# Antibody substitutions against a TOBE domain-containing protein

A glutamate sat between two phenylalanines on a strand of the target, a TOBE domain-containing protein from Carnobacteriaceae. The starting antibody Fv was modelled against that strand and its neighbours. Nothing was measured: all structures and outcomes here were computed predictions.

Target sequence: QEVYDYPANTFVGGFIGSPAMNFFDVTLDGRHITNGNGLTIEIPEGKLKTLREKGYGDNSKLTFGIRPEDIHSESIALSTYPGSIVNAKVVVSELLGAETMLYSQVGDFEFIARVDARDYHRPGEEIQLAFNMSKSHFFDPETTEVIR

Starting Fv: VH: DVQLQESGPSLVKPSQTLSLTCSVTGDSRTSLFWSWIRKFPGNRLEYMGYVFGFGGTYYNPSLKSRISITRDTSKNQYYLDLNSVTTEDTATYYCANTLRGYWGQGTLVTVSA VL: DIVLTQSPATLSVTPGNSVSLSCRASQSISNALHWYQQKSHESPRLLIKYATTLNSGIPSRFSGSGSGTDFTLSINSVETEDFGMYFCQQSNGAQWTFGGGTKLEIK

A model of the two together, with the target as the first chain:
Amino acid sequence: QEVYDYPANTFVGGFIGSPAMNFFDVTLDGRHITNGNGLTIEIPEGKLKTLREKGYGDNSKLTFGIRPEDIHSESIALSTYPGSIVNAKVVVSELLGAETMLYSQVGDFEFIARVDARDYHRPGEEIQLAFNMSKSHFFDPETTEVIR
Amino acid sequence: DVQLQESGPSLVKPSQTLSLTCSVTGDSRTSLFWSWIRKFPGNRLEYMGYVFGFGGTYYNPSLKSRISITRDTSKNQYYLDLNSVTTEDTATYYCANTLRGYWGQGTLVTVSA
Amino acid sequence: DIVLTQSPATLSVTPGNSVSLSCRASQSISNALHWYQQKSHESPRLLIKYATTLNSGIPSRFSGSGSGTDFTLSINSVETEDFGMYFCQQSNGAQWTFGGGTKLEIK
């Protein structure tokens, strides 16, 4: 559980989980991370403070990680995380029992959201997805080590 | 930078299985879709299919009974098997991630006796 | 099956002039239409994503428009390196398909 929730680097984050953690190449800009191409997400104040204390400021390159189960499509999540809503195109949906895997794209980035089977979306749909940033992870893109 | 390279035979006899390998290098952890496309003489492109996720696949219905696309994530490779080939399967075969615009160089496969 | 019909099959143009290439889908594909260029002995090169978005590194003389069933690739002031084949490709739904292509050649 600790390794799953607190991976020390991108290799551990990418290795543990089925499916594995999503990774995004982003830039820090004020209170947001952005990829310059459709992904802009507000960072929780505590995580932003940590990033700045470790020497990461405006225009710093970061690897942002978030697990598929921490990306949500239901309306309550959209209202709960209004600063971290991403507009994405669904490329493929897989229904796996009680869950649906939404293989989605934002800009050049491909990612997976693991949502309830009731939140199935057809390939080709554009949808809003809420990222639970309390579960976000940030890594140095050169060393791959987590920033915390 | 992601790089893709096809490998396999350049000559296959009719009725045999055509087997190709795509080797991926670079930052492939952000790519989830891996495709095979072929180009026939006369410049026609055919989307053959793709593999995604933990082995989910989509195959062109015209090939569905003959095609298999698989992957080996530990080797960063994915594969095309096309059974029961005929001379009409002569084409240049590409591996690609078309959503991101990454393509291999292509490999010409000739099917002849 | 979603069929993509490209027209014209061949388009002859003098360098410096502008052209438009058409791709029509047999049913609505929203904006899930992409444009590729393929020159002789080269791999396809992604030009336009999702009908209108210029891919990184592609010259601004290329542009895309349309949605639903009718899509256009425009090339302002064609250059000699632009001659070759142009293909549209759709990704709406699970079955992804290519159009038949348009050959752009020197007049």

Numbering ran sequentially along each chain. Antibody residues are marked heavy or light, and unmarked residues belong to the target.

## Heavy F33D, F52M and L99F

Heavy F33D, F52M and L99F: predicted binding deteriorated sharply versus the starting design. Heavy Phe33 had rested on Val91, Val92 and Tyr103, heavy Phe52 on Val92, Glu94 and Tyr103, and heavy Leu99 on Glu110. The mutant could not be placed reliably. A carboxylate probably suited the valines poorly, though no substitution was tested alone.

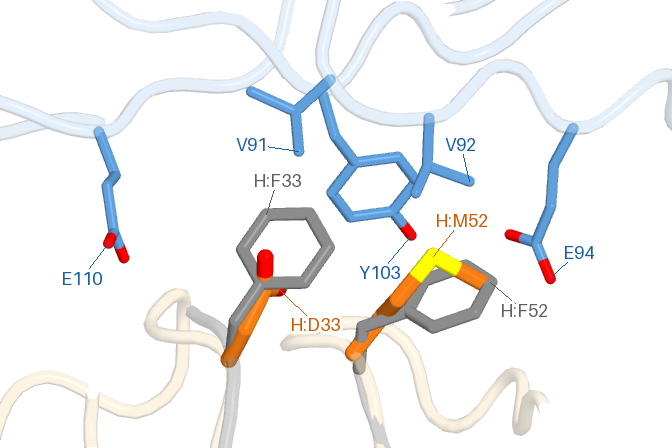
Heavy F33D and F52M overlaid on the earlier pose near Val91, Val92 and Tyr103, with old side chains gray, new ones orange and target residues blue. Throughout, dashed lines are the polar contacts of just the one model drawn; some don't hold up in repeat predictions, and the text doesn't count them.

## Heavy F52Y and F54E

Model output for heavy F52Y and F54E showed improved binding. In CDR-H2, heavy Tyr52 kept the ring's packing and added a hydrogen bond to Glu94. Heavy Phe54 had lain against Ser18 and Pro19, whereas the glutamate only grazed Ser18 and Tyr103. Either change could have helped, and both were carried forward.

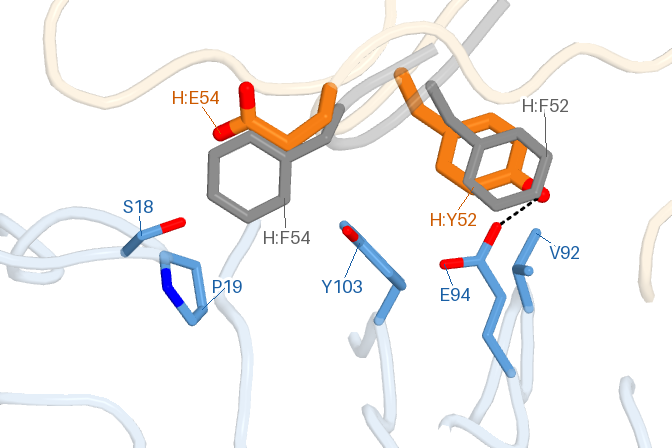
Heavy F52Y and F54E with Ser18, Pro19, Val92, Glu94 and Tyr103.

## Heavy T30F, F33G and L99F

With heavy T30F, F33G and L99F, the mutant likely ranked far below the best design so far, and its pose was uncertain. Heavy Thr30 had contacted Phe23 and Phe24, heavy Phe33 had met Val91 and Glu110, and heavy Leu99 had reached Gln105, Asp108 and Glu110. Losing the heavy Phe33 ring again coincided with enlarging heavy Leu99, leaving both suspect.

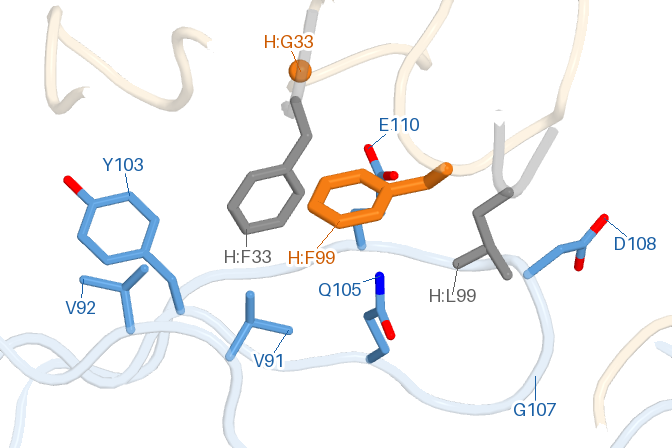
Heavy L99F and F33G overlaid on the earlier pose near Val91, Gln105 and Glu110.

## Heavy L32R and light G93V

Heavy L32R and light G93V: computed binding fell steeply. Heavy Leu32 in CDR-H1 had nestled against Glu110, Phe111 and Ile112. Arginine gained hydrogen bonds to Asn22 and the Ala20 and Met21 backbones but lost Phe111, and these bonds may not have repaid placing a charge among hydrophobic residues. Light Val93 lost the glycine's faint contacts.

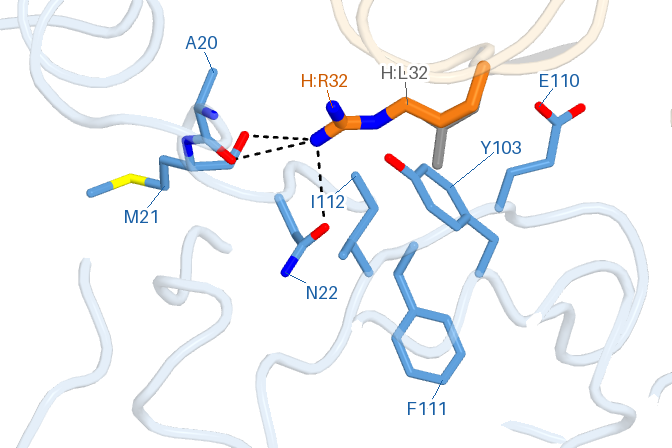
Heavy L32R with Ala20, Met21, Asn22, Phe111 and Ile112.

## Heavy Y52F and light A94G

Model output for heavy Y52F and light A94G showed essentially unaltered binding. Heavy Phe52 kept its packing without the Glu94 hydrogen bond, and light Gly94 gave up marginal contact with Val91 and Pro123. This suggested that the ring mattered more than its hydroxyl. Neither substitution was kept.

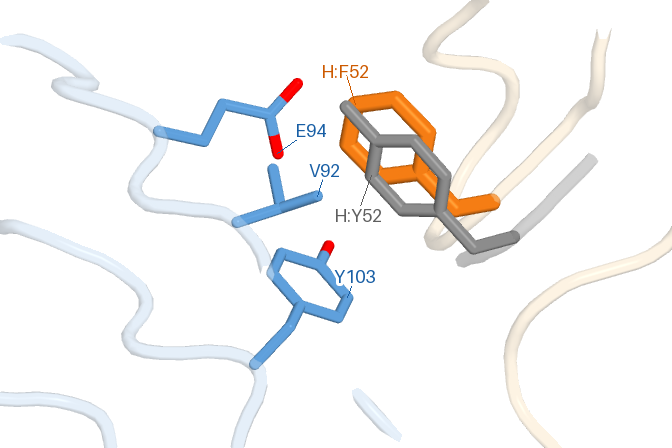
Heavy Y52F with Val92, Glu94 and Tyr103.

## Heavy G56L and light Y50S

With heavy G56L and light Y50S, the antibody was predicted to rank far below the best design so far. Light Tyr50 in CDR-L2 had hydrogen-bonded to Gln105 and the Gly107 backbone, while the shorter serine bonded to Asn37 instead. Heavy Leu56 pressed on Glu94, which glycine had hardly reached. Either losing the tyrosine or crowding a carboxylate could have been costly.

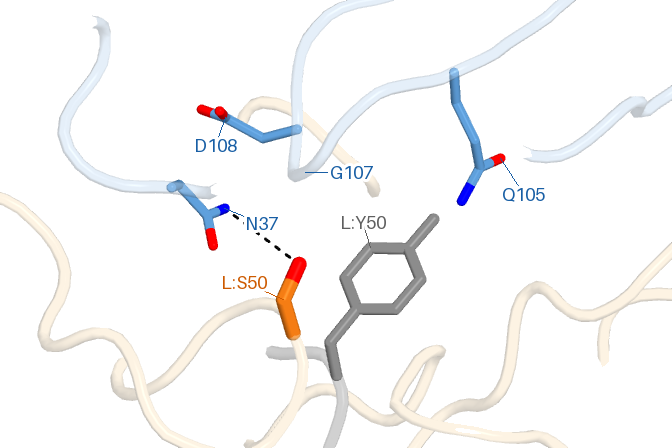
Light Y50S with Asn37, Gln105, Gly107 and Asp108.

## Heavy T30N, light N31D and light N92Y

Heavy T30N, light N31D and light N92Y: predicted binding improved over the best design so far. Heavy Asn30 exchanged packing on Phe23 and Phe24 for a hydrogen bond to the Phe23 backbone, contact with Phe109 and main-chain pairing with Glu110. Light Asp31 in CDR-L1 turned a glancing contact with Lys89 into a salt bridge, while light Tyr92 only brushed Pro123. The new polar pairings were a plausible cause, and all three substitutions were retained.

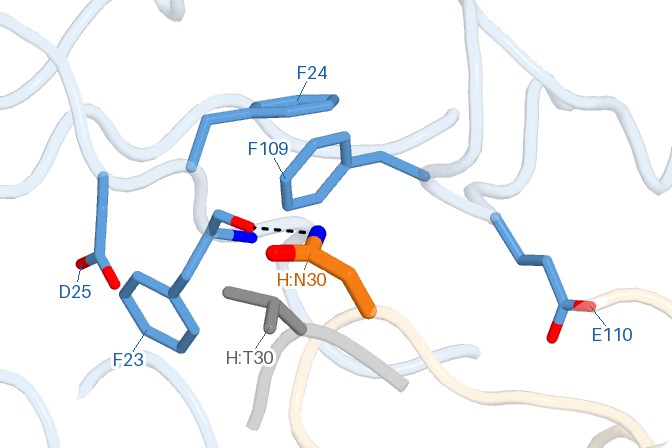
Heavy T30N with Phe23, Phe24, Phe109 and Glu110.

## Heavy G53S, heavy E54R and light S91N

Model output for heavy G53S, heavy E54R and light S91N showed severely impaired binding. Heavy Ser53 hydrogen-bonded to Tyr103, and light Asn91 grazed Val91. Heavy Arg54 left the glutamate's place on Pro19 to pair with Glu94 and lie against Met101 and Tyr103. These gains did not explain the result, although heavy Arg29 did lose its salt bridge to Asp25.

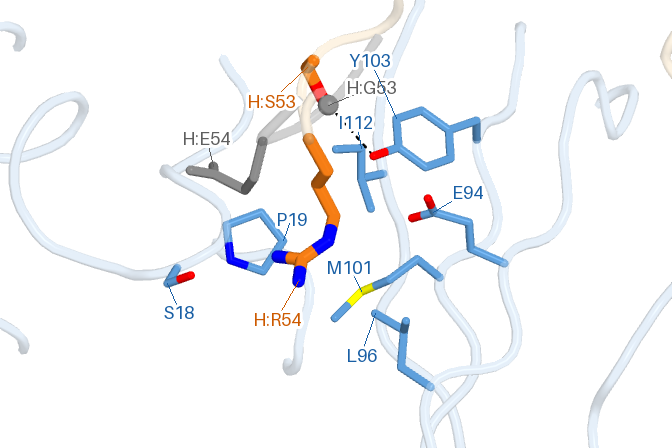
Heavy E54R and G53S with Pro19, Glu94, Met101 and Tyr103.

## Heavy L32Y, light Y50F and light Y92H

With heavy L32Y, light Y50F and light Y92H, the mutant likely ranked far below the best design so far. Heavy Tyr32 kept the leucine's contacts and added Tyr103, but its bulk may have shifted CDR-H1, where heavy Arg29 lost Asp25 and heavy Asn30 left Phe109. Light Phe50 still lay on Lys89 and Gln105 but lacked the hydroxyl to bond with the latter. Light His92 made no lasting contact.

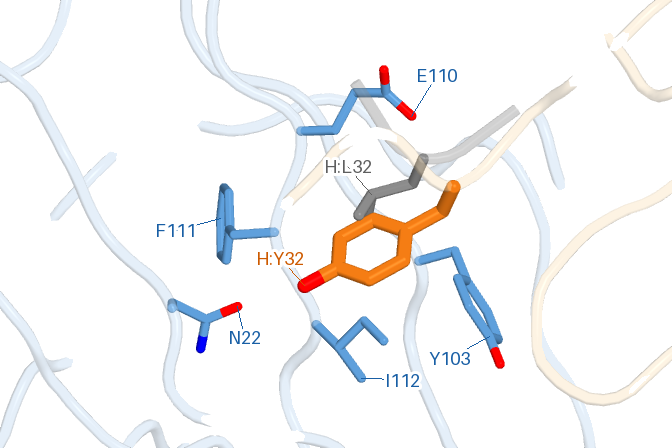
Heavy L32Y with Tyr103, Glu110, Phe111 and Ile112.

## Heavy N30M, Y52R and R100Y

Heavy N30M, Y52R and R100Y: modelled binding deteriorated greatly, and no dependable pose emerged. Heavy Arg100 in CDR-H3 had bonded to the Asp108 backbone and stretched along Asp108, Phe109 and Glu110. Tyrosine removed a positive charge from this acidic stretch, but the heavy Asn30 amide and heavy Tyr52 ring disappeared too, so the cause remained open.

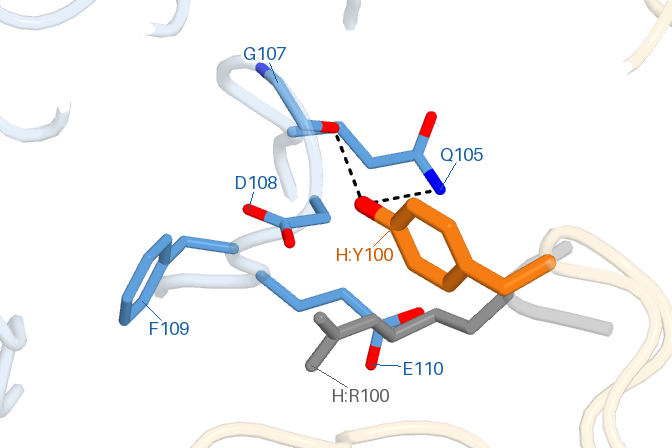
Heavy R100Y with Asp108, Phe109 and Glu110.

## Heavy G53S, light A32S and light S91N

Model output for heavy G53S, light A32S and light S91N showed improved binding, and all three were carried forward. Heavy Ser53 settled against Tyr103, which glycine had only skimmed. Light Ser32 and light Asn91 gained faint contacts with Gly124 and Val91, respectively. The earlier mutant sharing two of these substitutions had carried heavy E54R instead of light A32S, so that arginine was probably its liability.

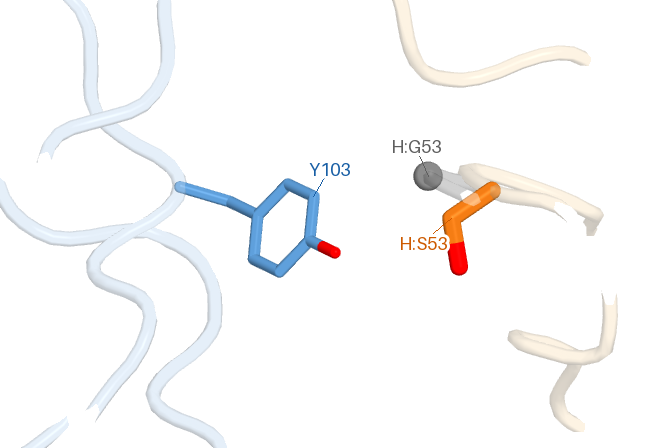
Heavy G53S with Tyr103.

## Heavy S53R, light S30Y and light Y50W

With heavy S53R, light S30Y and light Y50W, the antibody was expected to rank below the best design so far. Heavy Arg53 stayed on Tyr103 and added a salt bridge to Glu94, and light Tyr30 newly reached Arg122. Light Trp50 kept Lys89 and the Gln105 hydrogen bond while its packing moved toward Val91 and Gly124. The contacts offered no clear reason for the decline.

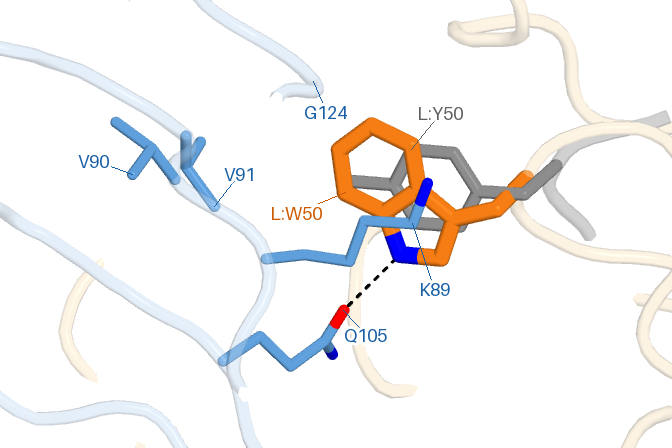
Light Y50W with Lys89, Val91, Gln105 and Gly124.

## Heavy N30G, S31Y and L32T

Heavy N30G, S31Y and L32T: predicted binding dropped sharply. Heavy Gly30 lost the asparagine's hydrogen bonds and its contact with Phe109, and heavy Tyr31, like the serine, scarcely met Glu110. Heavy Thr32 kept the backbone bond to Glu110 but left Phe111 and Ile112 for Tyr103. The smaller residues probably loosened the fit of CDR-H1 along this strand.

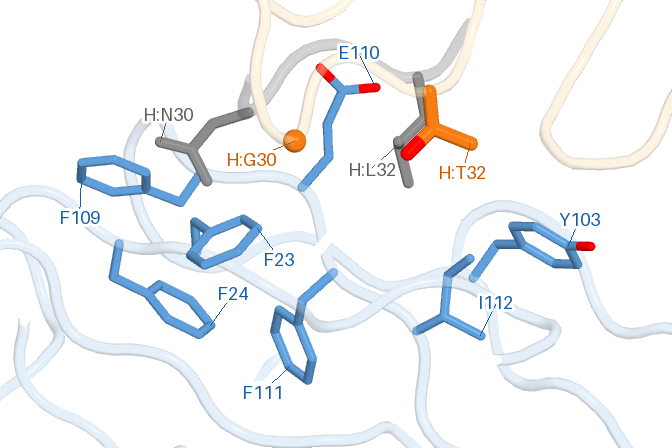
Heavy L32T and N30G with Phe23, Phe109, Glu110, Phe111 and Ile112.

## Heavy N30S, heavy Y52P and light G93L

Model output for heavy N30S, heavy Y52P and light G93L showed impaired binding. Heavy Ser30 reproduced the asparagine's contacts, and light Leu93 remained peripheral. Heavy Pro52 retained Tyr103 but lost Val92 and Glu94, making the missing aromatic ring a plausible, though untested, cause.

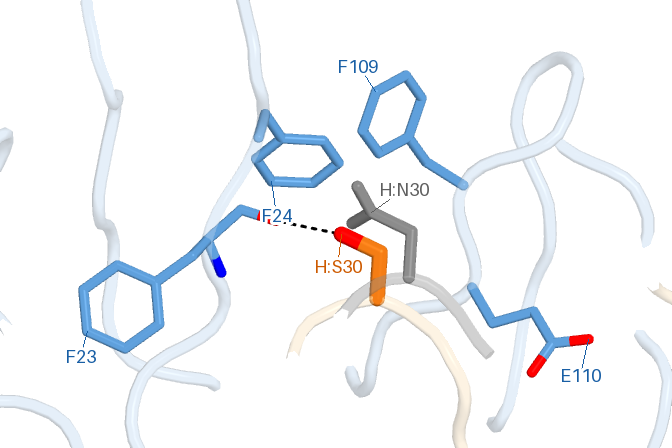
Heavy N30S with Phe23, Phe24, Phe109 and Glu110.

## The resulting design and the target's preferences

The overall best design combined heavy T30N, F52Y, G53S and F54E with light N31D, A32S, S91N and N92Y. It was predicted to bind far better than the start, with a confidently modelled interface.

Final Fv: VH: DVQLQESGPSLVKPSQTLSLTCSVTGDSRNSLFWSWIRKFPGNRLEYMGYVYSEGGTYYNPSLKSRISITRDTSKNQYYLDLNSVTTEDTATYYCANTLRGYWGQGTLVTVSA VL: DIVLTQSPATLSVTPGNSVSLSCRASQSISDSLHWYQQKSHESPRLLIKYATTLNSGIPSRFSGSGSGTDFTLSINSVETEDFGMYFCQQNYGAQWTFGGGTKLEIK

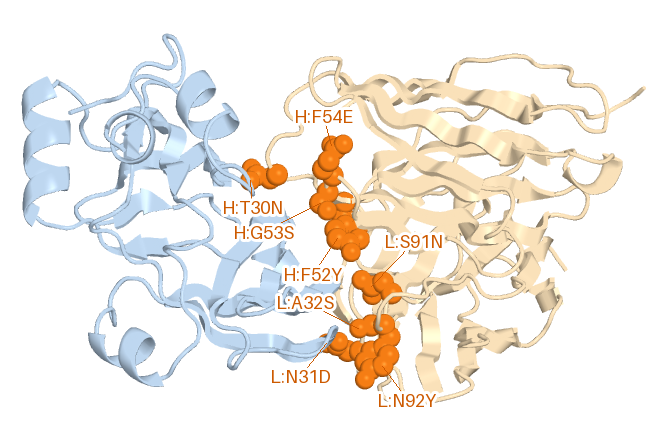
The final complex, with the target pale blue, the antibody pale orange and side chains differing from the start as orange spheres.

The predictions favored a CDR-H1 fitted along the Glu110 strand: a small polar residue at heavy 30 bonding to the Phe23 backbone, leucine at heavy 32 against Phe111 and Ile112, and phenylalanine at heavy 33 over Val91 and Val92. Around Tyr103, they favored an aromatic ring at heavy 52 and serine at heavy 53. Light Tyr50 supplied both packing and a hydrogen bond at Gln105. Complementary charges completed the interface, with heavy Arg29 at Asp25, light Asp31 at Lys89, and light Lys49 and heavy Arg100 at Asp108.

Because substitutions came in groups, each preference remained an inference. The predictions disfavored mutants that replaced heavy Leu32, heavy Phe33 or light Tyr50, enlarged heavy Leu99, or put arginine at heavy 52, 53 or 54, even where it formed a salt bridge with Glu94.